# Fitting a nanobody to the helices of NanR

How does a binder grip a surface where oily side chains lie right beside charged ones? The target here, the transcriptional regulator NanR from Eubacteriales, presents a largely helical site that mixes isoleucine, alanine and methionine with acids and bases. Covering the nonpolar parts risks stripping water from a neighboring charge without offering it a partner.

Target sequence: MTIKKNLDIIVYEKIKDSLINGEYLPGVKISLDELAEKYGVSRTPVIQATKLLANERILDVKCNGSISVPQYNDKQIRDICTARMLVERFAVMEICDRKDREAVQILKESALLAADYYQQGDYLMFCKEDLHFHKAMVSMTENECLCDIFKSIQGRLLVAMKIALCPQPRLIKSSSNEHLELCERLGKFDKAGAVSLIERHIFSLRGKILELA

Starting nanobody: QVQLQESGGGLVQAGGSLRLSCAASGRTFDLDLMGWFRQAPGKEREFVAAIDWDNDRTYDADSVKGRFAISRDNAKNTVYLQMNSLKPEDTAVYYCAAGRNWVYYGRAKRYDYWGQGTQVTVSS

This is the structural model for those sequences.
Amino acid sequence: MTIKKNLDIIVYEKIKDSLINGEYLPGVKISLDELAEKYGVSRTPVIQATKLLANERILDVKCNGSISVPQYNDKQIRDICTARMLVERFAVMEICDRKDREAVQILKESALLAADYYQQGDYLMFCKEDLHFHKAMVSMTENECLCDIFKSIQGRLLVAMKIALCPQPRLIKSSSNEHLELCERLGKFDKAGAVSLIERHIFSLRGKILELA
Amino acid sequence: QVQLQESGGGLVQAGGSLRLSCAASGRTFDLDLMGWFRQAPGKEREFVAAIDWDNDRTYDADSVKGRFAISRDNAKNTVYLQMNSLKPEDTAVYYCAAGRNWVYYGRAKRYDYWGQGTQVTVSS
């Protein structure tokens, strides 16, 4: 159980890193045998890892067993951002309504770490910390249903953002500052200001992703 | 449905090192976070360190930062606390804890499962 689960998770993370680094183009088929060889493992942990990624909408697995990187059209990106906005604005409102000072401190720590990764040119870790920030914010609602919904949204957005982030680090620079600006509004429990910022943040990212299509 | 068992406590001289272990058994796939808390006599239980079960992200209390390191093995059923440069004020019962609320890692009330504790005594 534990050894197989360890390999499954290791392969899962390696595939995600490969996508963020642009090693596989959208729409490209991926061979299980190629992944097993690349990572020095048997087919079993690769099958399990790709099943996990398919459940998160990071990979497409077809009925014939073929695996591919999803390619999202303009409508699908807009749908993802609309759903994301509904969940994230609720989380922002909850933090402000509860006056949750610990939540603000935790989010600020994440925002500072992301900014550090960007300054170091570690865009892989920046992207991971960006996703962590938003996941943490939703998790602060302590609503398992919203957390499950957000996990599905975030997987799709990860794939879409990979296209935007790998070749264009300049486009993600504003995102590193926007998290700190949001934390400033949250620290004052400025609900209207915080909601406005998270909405602008999501609209800006949508525009950047669609511009690169 | 998750059981936690600590080991590795004992008596050590100031400046010394100890490594605590926490073996988890039962349905561990539901866990988001595992961590260590400690309680000195007459004091409140305090956060020491935690590790995110899914991605190995770690969190340390300021009082132990740079001296203690939390980690897990590849089996992901055991968590370790490496304690270096130990001080007499580190003397406490150390508790392993596990829970689902990874975000509020410093809040003991967010941990659902607890071990029985292991004594660490640091002599001057």

Every structure and every verdict on binding below is a computational prediction, not a measurement. Residues are numbered sequentially along each chain, not by an antibody scheme. Each mutant is built on and compared with the reference, the best design so far.

## 1. Y104K

Y104K, in CDR3, scores far below the starting design. The tyrosine hydrogen-bonds to target D100 and lies against E102, A103, I106, M140 and E142. With lysine, no reliable binding pose emerges. A positive charge might seem suited to these acids, but a flexible chain probably cannot replace the ring's broad nonpolar face.

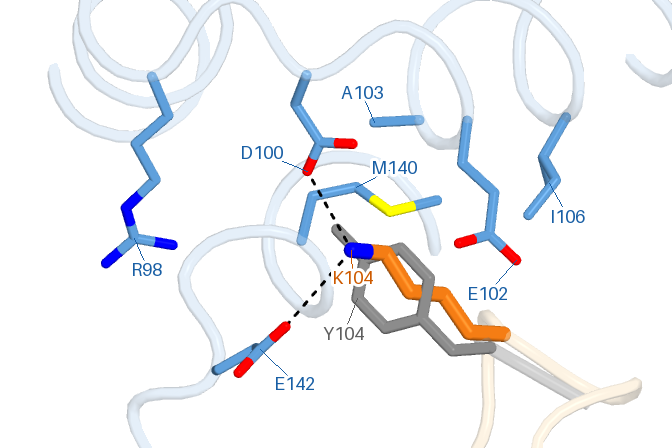
Y104K near target D100, I106, M140 and E142, with the old side chain gray, the new one orange and target residues blue. Throughout, dashed lines are the polar contacts of just the one model drawn; the text goes by what most predictions agree on, which may be fewer bonds.

## 2. Y59R and R107E

Together, Y59R in CDR2 and R107E in CDR3 come out far behind in the prediction. Binder Y59 only grazes target H132, while binder R107 forms salt bridges with target D100 and E102. The mutant has no dependable pose. Placing an acid against acids is the likelier cause, though neither replacement is tested alone.

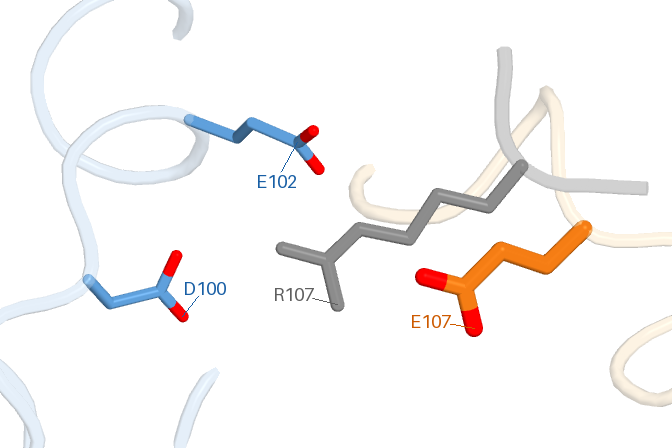
R107E beside target D100 and E102.

## 3. W102L

The predicted effect of W102L, in CDR3, is positive. Tryptophan rests on target H132, K135, A136 and S139, whereas leucine makes no lasting contact.

The nanobody shifts, and its D32, D52 and N55 gain polar contacts with target K135, H132 and E129, respectively. Binder R57 loses its hydrogen bond to H132, and R107 its salt bridge to D100. Removing the bulky ring may let CDR1 and CDR2 settle against this helix. The mutant becomes the reference.

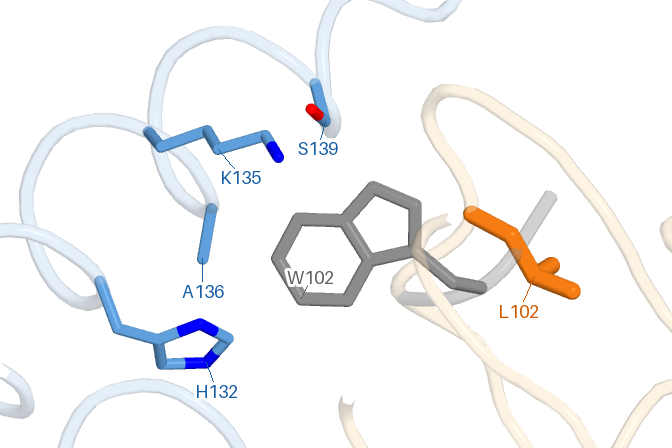
W102L beside target H132, K135, A136 and S139.

## 4. D52E and Y104L

Combining D52E in CDR2 with Y104L is far inferior by the score. The reference hydrogen-bonds to target H132 through D52 and covers the patch around target M140 with Y104; the mutant cannot be placed with confidence. Leucine lacks both ring and hydroxyl, so the result fits a need for tyrosine, but the longer acid at 52 could also contribute.

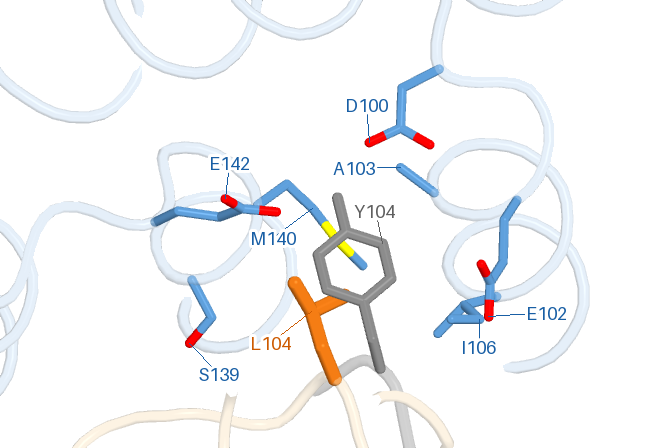
Y104L among target D100, E102, I106, M140 and E142.

## 5. D52Y

D52Y scores about level with the reference. Aspartate's hydrogen bond to target H132 gives way to tyrosine packing against the same histidine. Elsewhere, binder R57 loses its contacts with target E109, and binder N101 its hydrogen bond to K151. The new packing may just offset these losses, and the reference stays.

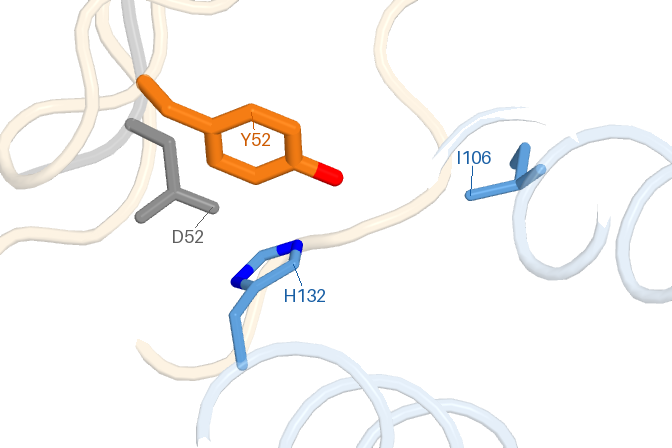
D52Y near target I106 and H132.

## 6. R57W

With R57W in CDR2, the predicted effect is strongly negative. Arginine lies against target E109 and L113 and forms salt bridges with E109 and E129. Tryptophan keeps only the L113 contact, and the bond from binder N101 to K151 also disappears. A bulky, neutral ring seems a poor match for a leucine flanked by acids.

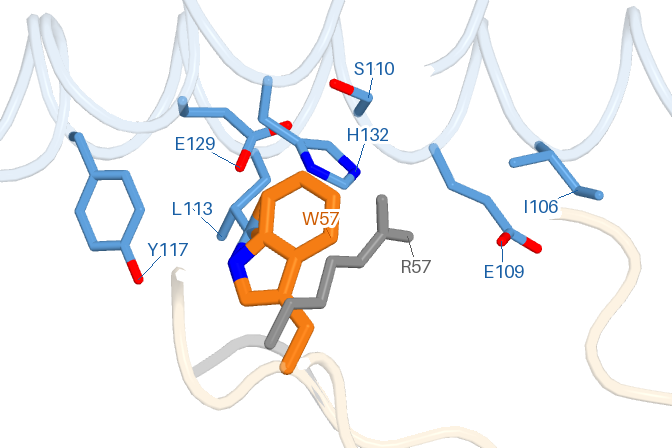
R57W near target E109, L113 and E129.

## 7. R110K

R110K, in CDR3, comes out ahead in the prediction. Arginine both packs against target E142 and forms a salt bridge with it; lysine keeps the salt bridge. Binder N101 loses its hydrogen bond to K151. These contacts do not explain the gain, but K110 joins L102 in the reference.

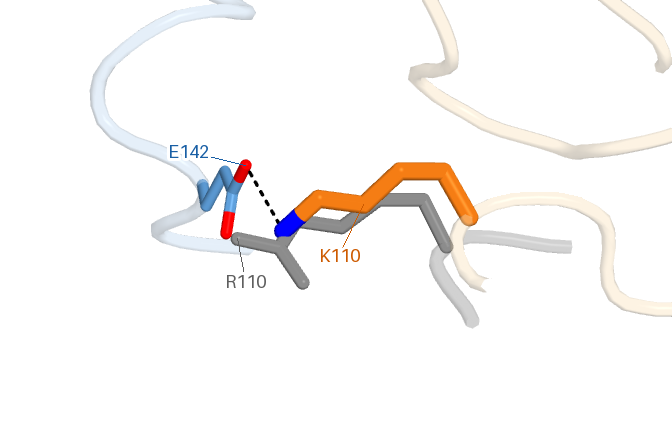
R110K beside target E142.

## 8. Y105N

Y105N, in CDR3, scores far below the reference. Tyrosine covers target I106 and hydrogen-bonds to E109, serving a nonpolar and a charged neighbor at once. With asparagine, the model finds no convincing pose. The amide can form hydrogen bonds, but it is probably too short and polar to do both jobs.

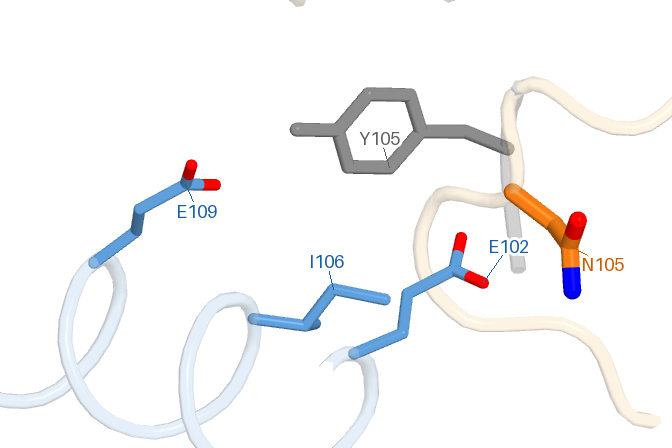
Y105N, laid onto the earlier design's pose, near target E102, I106 and E109.

## 9. V103A

The predicted effect of V103A, in CDR3, is neutral. Valine touches target A136, S139 and M140, and alanine retains the latter two. Binder D52 gains a salt bridge to K135, and R57 packs against target E129 and H132. Meanwhile, binder N101 leaves C147 and Y104 leaves I106. The changes appear to cancel, so the reference is unchanged.

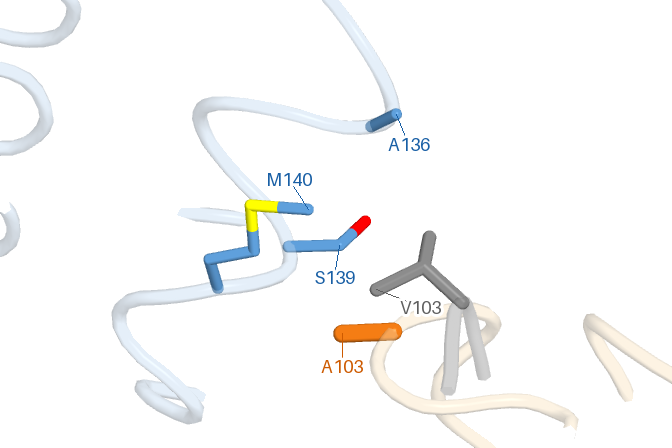
V103A against target A136, S139 and M140.

## 10. D52Y and V103A

D52Y with V103A is superior by the score. Binder Y52 packs against target H132 in place of the aspartate's hydrogen bond, and the new alanine reaches A136, S139 and M140, as valine does.

Binder D54 trades its salt bridge with K135 for a hydrogen bond to H132, and N55 also packs against that histidine. Framework A75 meets target I10, while binder Y104 loses I106.

Each replacement is neutral alone, although D52Y was tested before K110 arrived. Perhaps the smaller residue at 103 helps CDR2 close around H132. Both are carried forward.

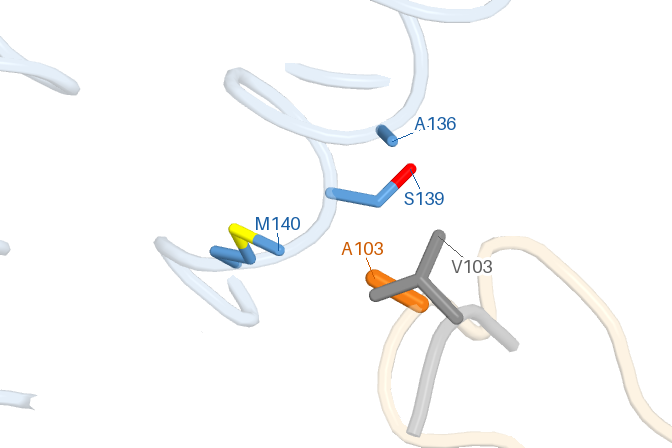
V103A in the double mutant, against target A136, S139 and M140.

## 11. R100K

R100K, in CDR3, leaves the prediction essentially unchanged. Arginine has no persistent target contact, and lysine merely brushes target E144. In CDR2, D54 switches from target H132 to K135, N55 moves its hydrogen bond from E129 to H132, and R57 packs against E129. These arrangements seem about equivalent, and the reference keeps R100.

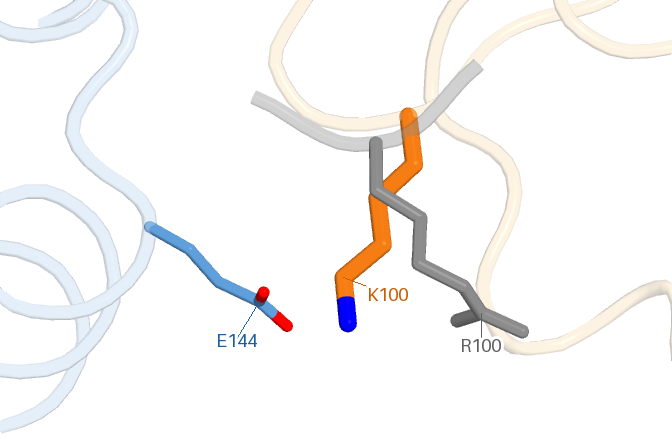
R100K near target E144.

## 12. D30S and Y52L

D30S in CDR1, paired with Y52L, comes out behind in the prediction. Binder D30 only skims target K151, and serine makes no stable contact. Leucine still touches H132, but binder D54 loses its hydrogen bond and N55 its packing there. The salt bridge from framework K76 to target E13 also goes. A ring at 52 may organize its neighbors better, though D30S could share the blame.

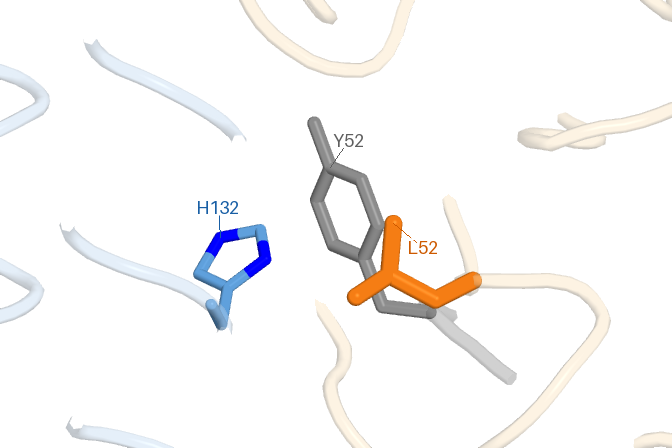
Y52L beside target H132.

## 13. N55D and R100K

The pair N55D and R100K scores below the reference. In CDR2, asparagine hydrogen-bonds to target E129 and rests on H132, while aspartate holds neither. Binder K100 again just brushes E144. The pose shifts, separating binder D54 from H132 and K76 from E13. Since R100K alone is neutral, suspicion falls on N55D.

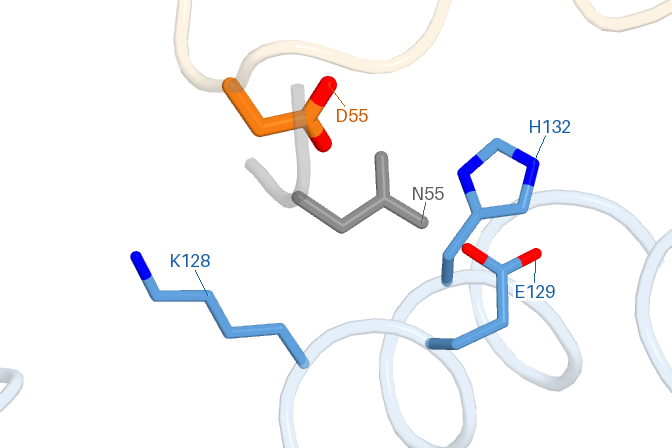
N55D in the double mutant, near target K128, E129 and H132.

## 14. N55D

On its own, N55D is also inferior by the score. Position 55 again loses target E129 and H132, and the same D54 and K76 bonds break. Asparagine's amide can donate a hydrogen bond to glutamate. Aspartate is nearly the same size but ordinarily cannot, and its charge probably repels E129.

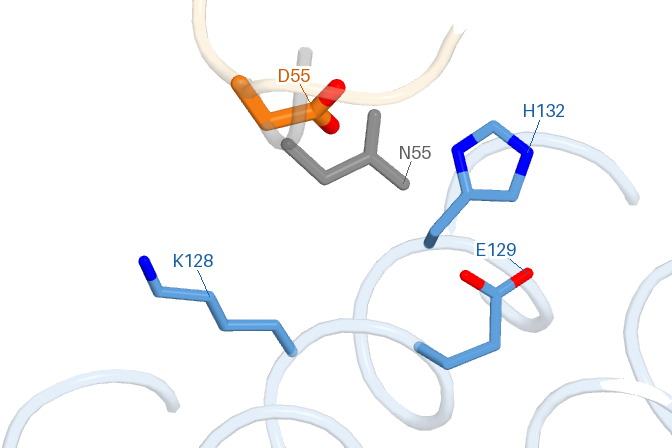
N55D alone, near target K128, E129 and H132.

## 15. G106R

G106R, in CDR3, comes out roughly even in the prediction. Glycine makes no regular contact, and arginine only grazes target E102, while framework A75 loses target I10. A charge near an acid apparently adds little without a stable pairing. Glycine stays.

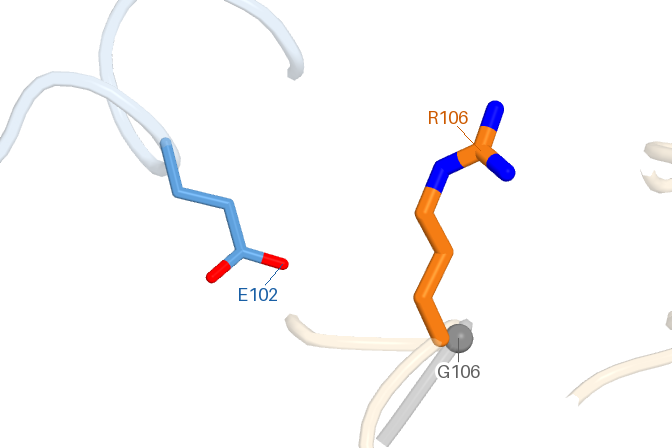
G106R near target E102.

## 16. G99A

For G99A, in CDR3, the predicted effect is negative. Neither residue holds a contact with the target, yet the loop's other contacts change. Binder R100 gains a backbone hydrogen bond to K151, and L102 meets target H132 and K135. However, binder A103 loses A136, and Y105 loses its hydrogen bond to E109. Glycine may permit a backbone shape that positions the rest of CDR3.

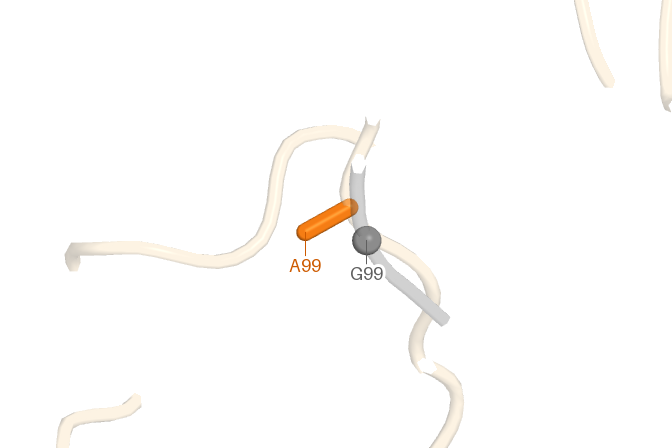
G99A, with no target residue close enough to be drawn.

## What NanR wants from a binder

The best design overall is mutant 10, carrying D52Y, W102L, V103A and R110K. It scores far above the starting design, and its interface is predicted with confidence.

Final nanobody: QVQLQESGGGLVQAGGSLRLSCAASGRTFDLDLMGWFRQAPGKEREFVAAIYWDNDRTYDADSVKGRFAISRDNAKNTVYLQMNSLKPEDTAVYYCAAGRNLAYYGRAKKYDYWGQGTQVTVSS

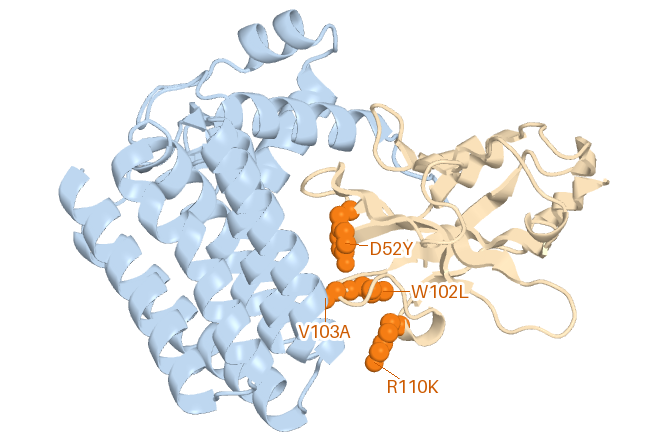
The final complex, with the target pale blue, the binder pale orange and side chains that differ from the start as orange spheres.

In CDR3, the predictions favor tyrosines that combine packing with hydrogen bonding. Binder Y104 covers the patch around target M140 and bonds to R98 and D100, while Y105 spans target I106 and E109. Positive side chains suit the nearby acids, with binder R107 facing target E102 and K110 facing E142. The loop does better with leucine than tryptophan at 102, and with glycine than alanine at 99. Alanine at 103 is favored in company with Y52.

In CDR2, the predictions favor Y52, D54 and a neutral N55 gathered around target H132, with N55 also bonding to E129. Arginine is much preferred to tryptophan at 57, although its final contact is packing against target L113. Binder D32 pairs with K135, and F29 and framework residues 75 to 77 meet the target's N-terminal helix.

The predictions argue against giving up either of the tyrosines at 104 and 105, adding bulk at 57 or 102, stiffening position 99, or pointing an acid at the target's acids, as at 55 and probably 107.